The starting design was a nanobody (VHH) that lay against the strands and neighboring loops of its target, the energy transducer TonB from Hymenobacter.

Target sequence: MPVYKDGGGEGLMRFIAANTRYPAGHHESGKVFISFVITETGKVTAVYLQRGLGKPFDEEAVRVVKLLGDFTPYVERGIPSKISYTVPVFFPPKRK

Starting nanobody, numbered sequentially rather than by an antibody scheme: EVQLVESGGGLVQAGGSLRLSCVASGITVSEHIMAWYRQPPGNERDWVATIFDDDTLYADSVKGRFTVSRDNAKNTLYLQMNSLEPEDTATYYCWDQFRKIWGQGTLVTVSS

Modelled complex:
């Protein structure tokens, strides 16, 4: 099962919130959903916008997801395998 | 202990419908990122749908045909599958992204 190395699922959400910057001059609230692939070796690749709020929120969400560190690889029947993930990026970032 | 138990799979003719259920214990499904994945015979597991808060997301291959939903009082996730096609044949899994837990899966077979 793929797990974000720095604190698992909760660590993943904390990292995203801590690194998300709210664009100056905006007041919108919402979520941007970003999809990506975790490789056989736990690397994050193929980052793309699944559902957005519009520029500049979409660009910031992609940037933050590209900062993610390694995951533990997803293992199926003893073999490391690729798997896709989808995460929300909050605007404004959730502090807690 | 966290458990996810899928049910509702079976044999259905093309064009038919099924509703899958995923009953959760040890978590509150409304507080987690929950998803459905499917694994066609001899293939890798593919993402189908995600639900988080009031947001739902779908793979292109199922948009307009499948609906993910949740009943918070029953702590249960649903996947309503309409207009089923033979390529929808797979074992369907419920997934808790936060806990990294799969259910055991429920088999859906769509015959032509």
């Amino acid at each position: 099962m793929p797990v974000y190395k720095d604190g698992g699922g909760e660590g993943l959400m904390r990292f995203i919130a801590a690194n998300t910057r709210y664009p100056a001059g905006h007041h919108e609230s919402g979520k941007v959903f970003i999809s990506f692939v975790i490789t056989e070796t736990g690397k994050v690749t193929a980052v793309y916008l699944q559902r957005g709020l519009g520029k500049p929120f979409d660009e910031e969400a992609v940037r933050v997801v590209k900062l993610l560190g390694d995951f533990t690889p997803y293992v199926e029947r003893g073999i490391p395998s690729k798997i896709s993930y989808t995460v929300p990026v909050f605007f404004p970032p959730k502090r807690k | 202990e966290v458990q996810l138990v899928e049910s509702g799979g079976g044999l259905v003719q093309a064009g038919g419908s099924l509703r899958l259920s995923c009953v959760a214990s040890g978590i509150t499904v409304s507080e987690h990122i929950m998803a459905w994945y499917r694994q066609p015979p001899g293939n890798e597991r593919d993402w189908v749908a995600t639900i988080f808060d009031d947001d739902t997301l779908y793979a292109d291959s199922v948009k307009g045909r499948f609906t993910v939903s949740r009943d918070n009082a029953k702590n249960t996730l649903y996947l309503q599958m309409n207009s089923l096609e033979p390529e929808d044949t797979a074992t369907y899994y419920c997934w808790d992204q936060f806990r990294k837990i799969w259910g055991q899966g429920t088999l859906v077979t769509v015959s032509s």

The binder's CDR2 loop covered the target's Phe33, Pro88 and Phe90 and the basic pair Lys31 and Arg51. CDR3 gathered around target Tyr85, with binder Gln97 hydrogen bonding to the backbone of target Thr86. The framework, through Tyr37, Arg45, Trp47 and Trp102, reached the target's Gln50, Tyr74, Ile83 and Ser84.

All structures and binding effects were computed, not measured. Each variant was made from the template, the best design up to that point, and compared with it. Changed residues always belong to the binder, and the residues they touch belong to the target.

## Variant 1: positions 52 and 57

Phenylalanine 52 was changed to aspartate and leucine 57 to phenylalanine. Phe52 had rested on Pro88 and Phe90, and Leu57 on Phe33 and Arg51. The pair was predicted to be severely damaging. No reliable pose emerged, but putting a charge against a nonpolar patch was a plausible cost, as was extra bulk at 57.

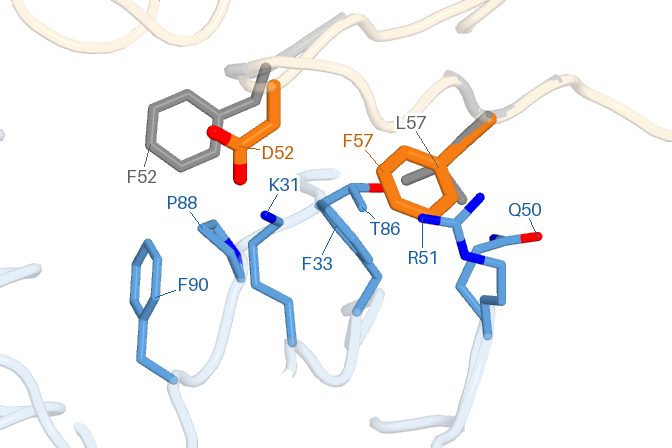
Phenylalanine 52 to aspartate and leucine 57 to phenylalanine, overlaid on the template's pose near Phe33, Arg51, Pro88 and Phe90, with old side chains gray, new ones orange and target residues blue. In every panel, a dashed line is a polar contact in that particular model; the discussion ignores those that don't recur across predictions.

## Variant 2: positions 55 and 100

Aspartate 55, which touched Phe33 and formed salt bridges with Lys31 and Arg51, became lysine. Lysine 100, which lay against Tyr85, became threonine. This variant scored far below the template and could not be placed with confidence. Lys55 probably turned attraction to two positive residues into repulsion, though the shorter Thr100 may have contributed.

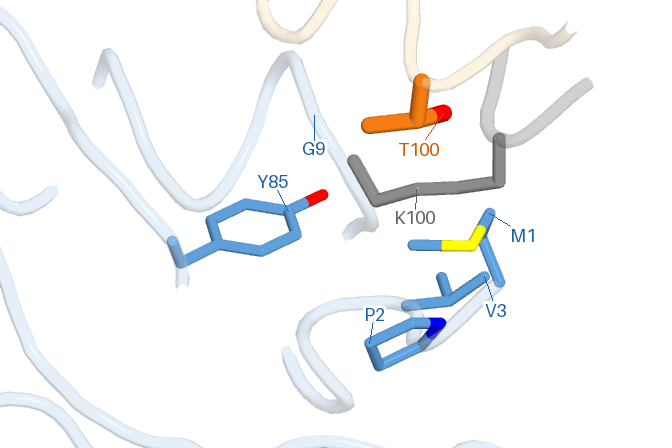
Lysine 100 to threonine, with target Met1, Val3 and Tyr85.

## Variant 3: positions 53 and 101

Aspartate 53 went to tryptophan and isoleucine 101 to asparagine. Asp53 had only grazed Lys31, and Ile101 had no lasting contact. Together the changes were predicted to be damaging. The pose became uncertain, and such sparse original contacts offered little explanation.

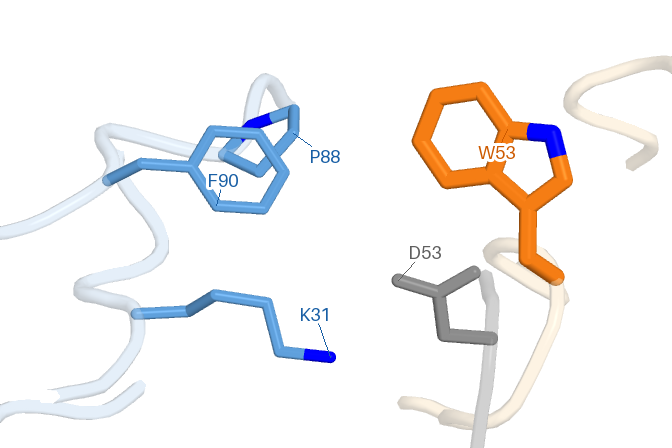
Aspartate 53 to tryptophan, near target Lys31, Pro88 and Phe90.

## Variant 4: positions 33 and 95

Isoleucine 33, in CDR1, was changed to methionine and tryptophan 95 to leucine. Ile33 had just brushed Met13, Thr86 and Pro88, while Trp95 leaned on Tyr85. The variant scored far above the starting design and became the template.

Met33 settled against Phe33, Thr86 and Pro88, and Leu95 met Met1. Binder Phe52 gained contact with Phe33, and binder Gln97 added a backbone hydrogen bond to Tyr85, although binder Asp55 stopped packing against Lys31. Flexible methionine may have filled a gap while the smaller leucine let the surfaces close, but their contributions could not be separated.

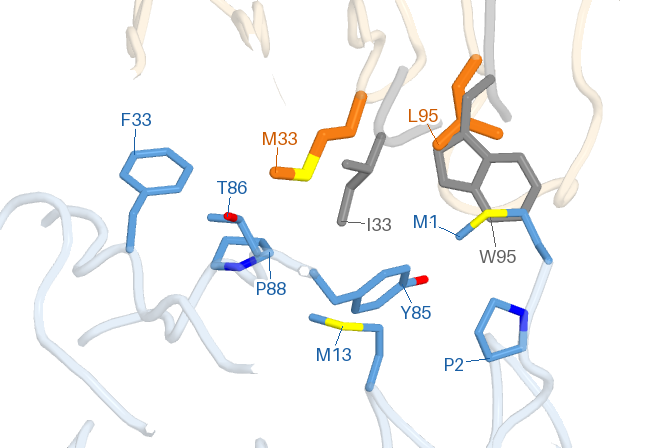
Isoleucine 33 to methionine and tryptophan 95 to leucine, with target Met1, Phe33, Tyr85, Thr86 and Pro88.

## Variant 5: positions 53 and 57

Aspartate 53, now salt-bridged to Lys31, became tyrosine. Leucine 57, nestled against Phe33, Gln50 and Arg51, became glutamine. The predicted damage was large, and no dependable pose remained. Polar glutamine probably made a poor partner for the ring of Phe33, and tyrosine may have been too bulky at 53.

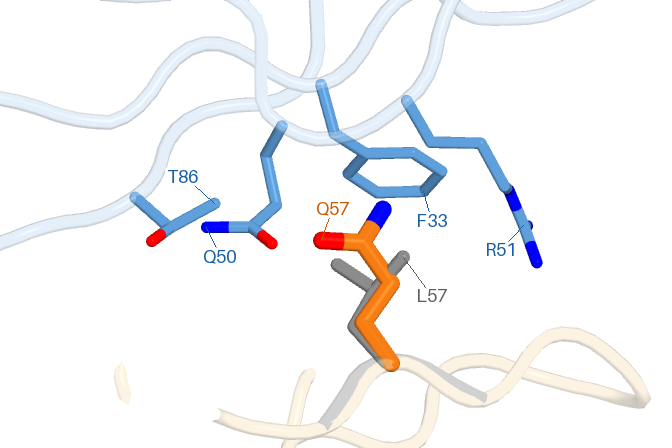
Leucine 57 to glutamine, overlaid on the template's pose beside target Phe33, Gln50 and Arg51.

## Variant 6: positions 52 and 100

Phenylalanine 52 was changed to tryptophan and lysine 100 to phenylalanine. Phe52 had spanned Lys31, Phe33, Pro88 and Phe90, while Lys100 touched Met1 and hydrogen bonded to Tyr85. The result scored below the template.

Trp52 kept only Phe90, and Phe100 lay against Met1 and Tyr85. Elsewhere in the binder, Leu57 lost Gln50, Leu95 lost Met1, and Gln97 lost its bond to Thr86. The larger ring at 52 may have fitted badly enough to shift the interface.

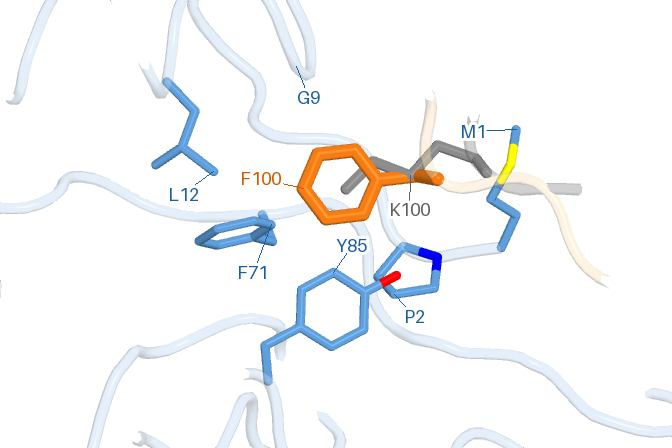
Lysine 100 to phenylalanine, with target Met1, Pro2 and Tyr85.

## Variant 7: positions 56 and 57

Threonine 56, whose backbone hydrogen bonded to Arg51, went to glutamate. Leucine 57, on Phe33, Gln50 and Arg51, went to phenylalanine. These changes were predicted to be strongly damaging. Both new residues kept the old partners, so the contacts did not explain the drop. Phe57 had now appeared in two poor variants, hinting that a ring suited this spot less well than leucine.

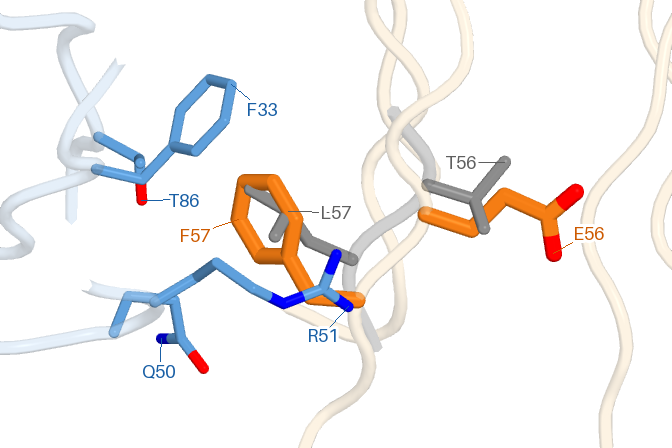
Threonine 56 to glutamate and leucine 57 to phenylalanine, beside target Phe33, Gln50 and Arg51.

## Variant 8: positions 57 and 58

Leucine 57 became isoleucine and tyrosine 58 became leucine. Leu57 had touched Phe33, Gln50 and Arg51, whereas Tyr58 only skimmed Gln50. The variant scored below the template. Leu58 remained marginal, Ile57 lost Arg51, and binder Met33 lost target Phe33. Isoleucine branches closer to the backbone than leucine, so shape may have mattered even at equal size.

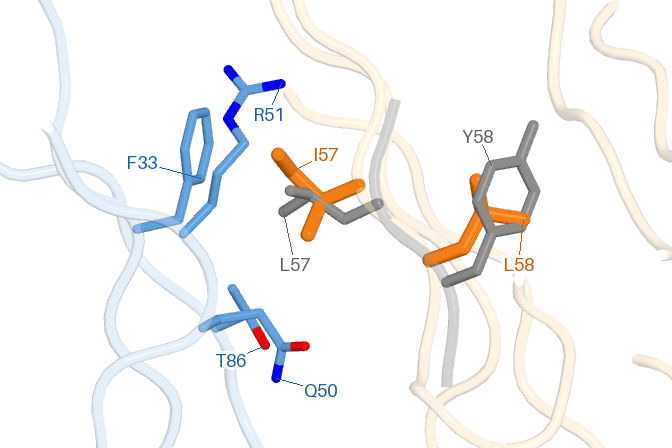
Leucine 57 to isoleucine and tyrosine 58 to leucine, with target Phe33, Gln50 and Arg51.

## Variant 9: positions 53 and 100

Aspartate 53, paired with Lys31, was changed to glycine, and lysine 100, which met Met1 and Tyr85, to phenylalanine. The pair was predicted to be tolerated, scoring about level with the template, which was kept.

Gly53 made no lasting contact, Phe100 rested on Pro2 and Tyr85, and binder Gln97 lost its bond to Thr86. Either the salt bridge at 53 was dispensable or the new packing offset its loss. This also made Trp52 the likelier culprit in variant 6.

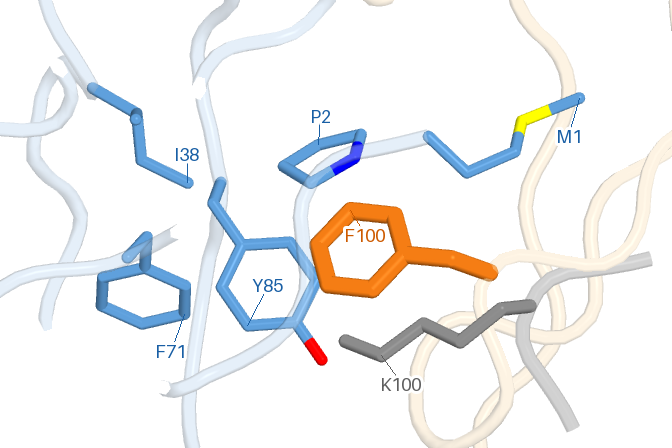
Lysine 100 to phenylalanine, near target Met1, Pro2 and Tyr85.

## Variant 10: positions 52 and 53

Phenylalanine 52 went to leucine and aspartate 53 to serine. Phe52 had covered Lys31, Phe33, Pro88 and Phe90, and Asp53 had paired with Lys31. The combination was predicted to be damaging. Leu52 fell short of Phe90, and Ser53 made no stable contact. Two neighboring losses may have added up to more than the loop could absorb.

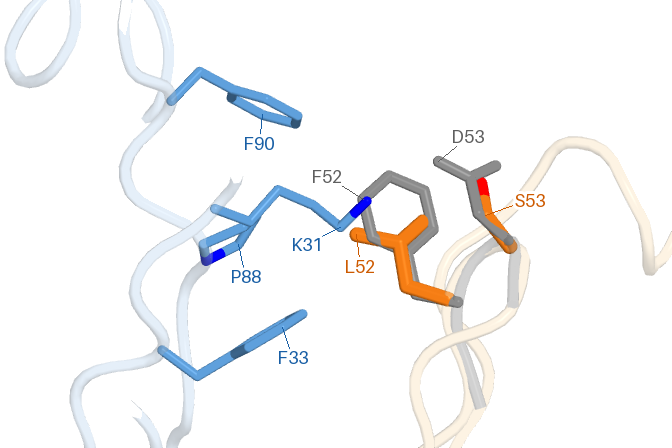
Phenylalanine 52 to leucine and aspartate 53 to serine, with target Lys31, Phe33, Pro88 and Phe90.

## Variant 11: positions 30 and 100

Serine 30, which had no regular contact, became glutamate. Lysine 100, against Met1 and hydrogen bonded to Tyr85, became arginine. This variant scored above the template and replaced it.

Arg100 gave up the hydrogen bond but lay along both Met1 and Val3, while Glu30 stayed clear of the target. Arginine's longer side chain may have covered this end of the target better, although an indirect effect of Glu30 could not be excluded.

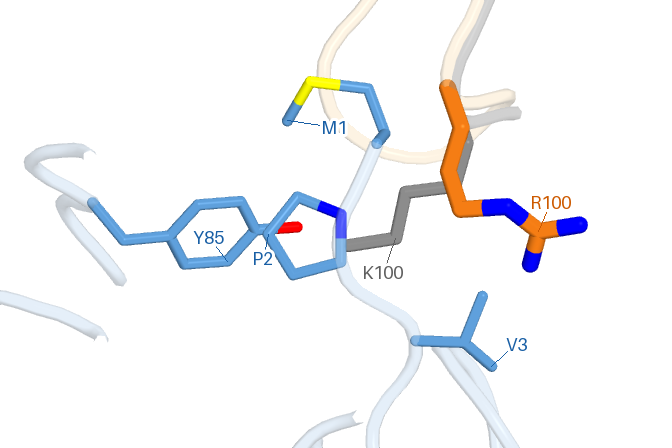
Lysine 100 to arginine, with target Met1, Val3 and Tyr85.

## Variant 12: positions 33 and 100

Methionine 33 was changed to valine and arginine 100 to tryptophan. Met33 had touched Phe33, Thr86 and Pro88, and Arg100 had touched Met1 and Val3. The design scored below the template.

Val33 retained only Pro88, and Trp100 turned toward Gly9, Phe71 and Tyr85. In the binder, Leu95 traded Met1 for Tyr85, Trp102 lost Tyr74, and Asp55 regained packing on Lys31. Valine was probably too short, echoing the loose fit of isoleucine, though the rearrangement around Trp100 may also have been costly.

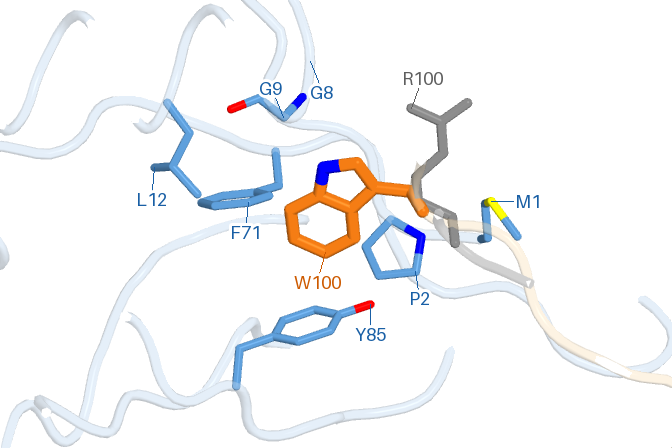
Arginine 100 to tryptophan, among target Met1, Gly9, Phe71 and Tyr85.

## Variant 13: positions 57 and 58

Leucine 57, seated on Phe33, Gln50 and Arg51, became tyrosine, and tyrosine 58, at the edge of Gln50, became phenylalanine. The variant fell far below the template and had no trustworthy pose. Since position 58 lost only a hydroxyl, another ring at 57 was the likelier cause.

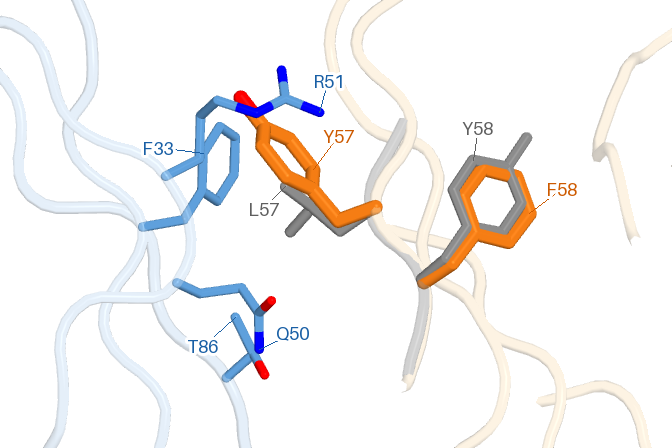
Leucine 57 to tyrosine and tyrosine 58 to phenylalanine, overlaid on the template's pose near target Phe33, Gln50 and Arg51.

## Variant 14: positions 52 and 55

Phenylalanine 52 went to tryptophan and aspartate 55 to methionine. Phe52 had lain across Lys31, Phe33, Pro88 and Phe90, while Asp55 touched Phe33 and bridged Lys31 and Arg51. The pair was predicted to be highly damaging, and the pose was unresolved. Methionine cannot form salt bridges, and their loss probably compounded an awkward fit of Trp52.

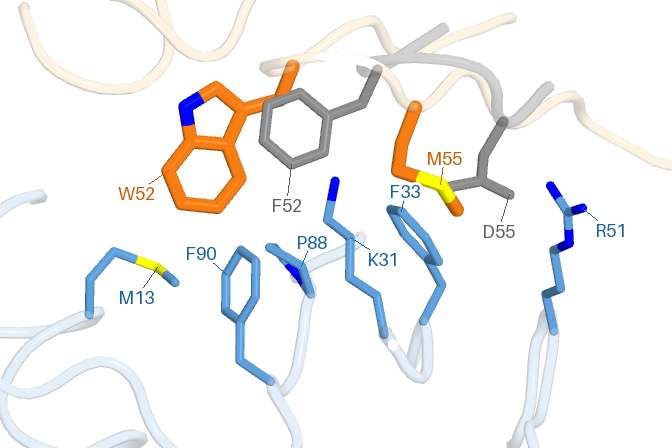
Phenylalanine 52 to tryptophan and aspartate 55 to methionine, with target Lys31, Phe33, Arg51 and Phe90.

## Variant 15: positions 98 and 99

Phenylalanine 98 was changed to aspartate and arginine 99 to asparagine. Neither CDR3 residue had touched the target consistently. The changes were predicted to be advantageous, and both passed into the template.

The new residues also stayed off the target, and binder Met33 lost target Phe33, so contacts did not account for the gain. A different loop shape or a more negative overall charge may have helped.

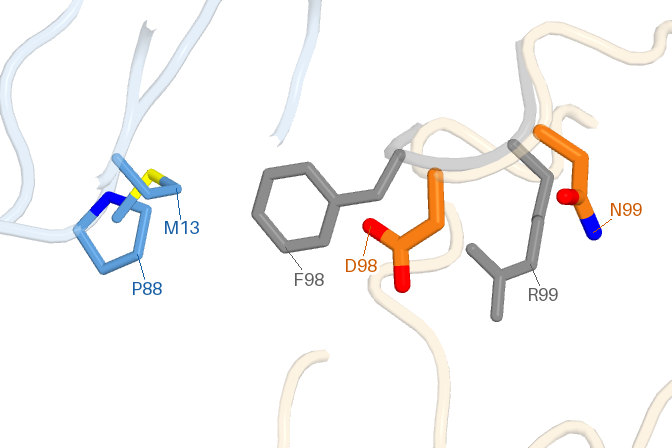
Phenylalanine 98 to aspartate and arginine 99 to asparagine, with target Met13 and Pro88.

## Variant 16: positions 52 and 56

Phenylalanine 52, on Lys31, Phe33, Pro88 and Phe90, became leucine. Threonine 56, bonded through its backbone to Arg51, became glutamine. These changes were predicted to be tolerated, with no clear difference, and the template stood.

Leu52 again missed Phe90, while Gln56 kept the backbone bond, which needs no particular side chain. Compared with variant 10, this suggested that leucine could serve at 52 when Asp53 remained.

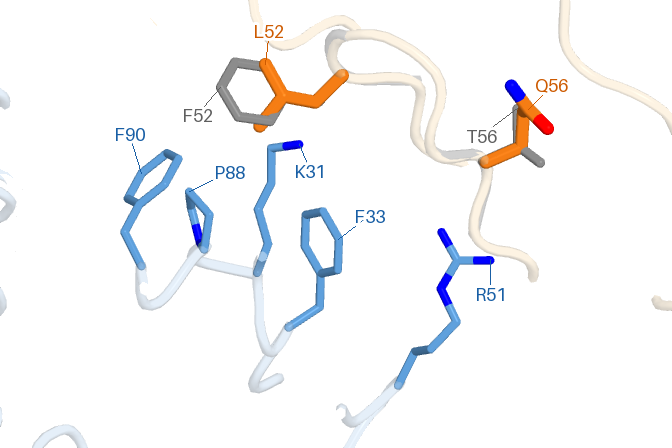
Phenylalanine 52 to leucine and threonine 56 to glutamine, with target Lys31, Phe33, Arg51 and Phe90.

## What the predictions favored

The best design was variant 15, which scored far above the start and had a confidently predicted interface. It carried Glu30, Met33, Leu95, Asp98, Asn99 and Arg100.

Final sequence: EVQLVESGGGLVQAGGSLRLSCVASGITVEEHMMAWYRQPPGNERDWVATIFDDDTLYADSVKGRFTVSRDNAKNTLYLQMNSLEPEDTATYYCLDQDNRIWGQGTLVTVSS

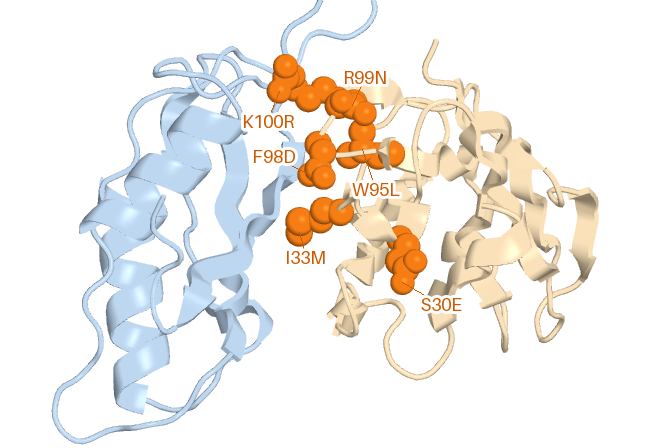
The final complex, with the target pale blue, the binder pale orange and side chains that differ from the start as orange spheres.

The predictions favored a CDR2 with moderate nonpolar side chains beside acidic ones. Position 52 suited phenylalanine, or in one setting leucine, over the target's Phe33 and Pro88. Position 57 preferred leucine, and position 55 an aspartate between the target's Lys31 and Arg51. Asp53 also paired with Lys31 but appeared less essential.

Outside CDR2, they favored long, flexible Met33 against the target's Thr86 and Pro88, together with Leu95 and Arg100 around target Met1. Acidic or polar residues at 30, 98 and 99 accompanied gains without direct contact. Binder Gln97 and the framework's Tyr37, Arg45, Trp47 and Trp102 held the rest of the interface but were never varied.

Although changes always came in pairs, the predictions argued against tryptophan or aspartate at 52, large rings at 53, losing the negative charge at 55, and shortening 33. The most consistent warning was against replacing Leu57, whether with a ring, a polar side chain or even isoleucine.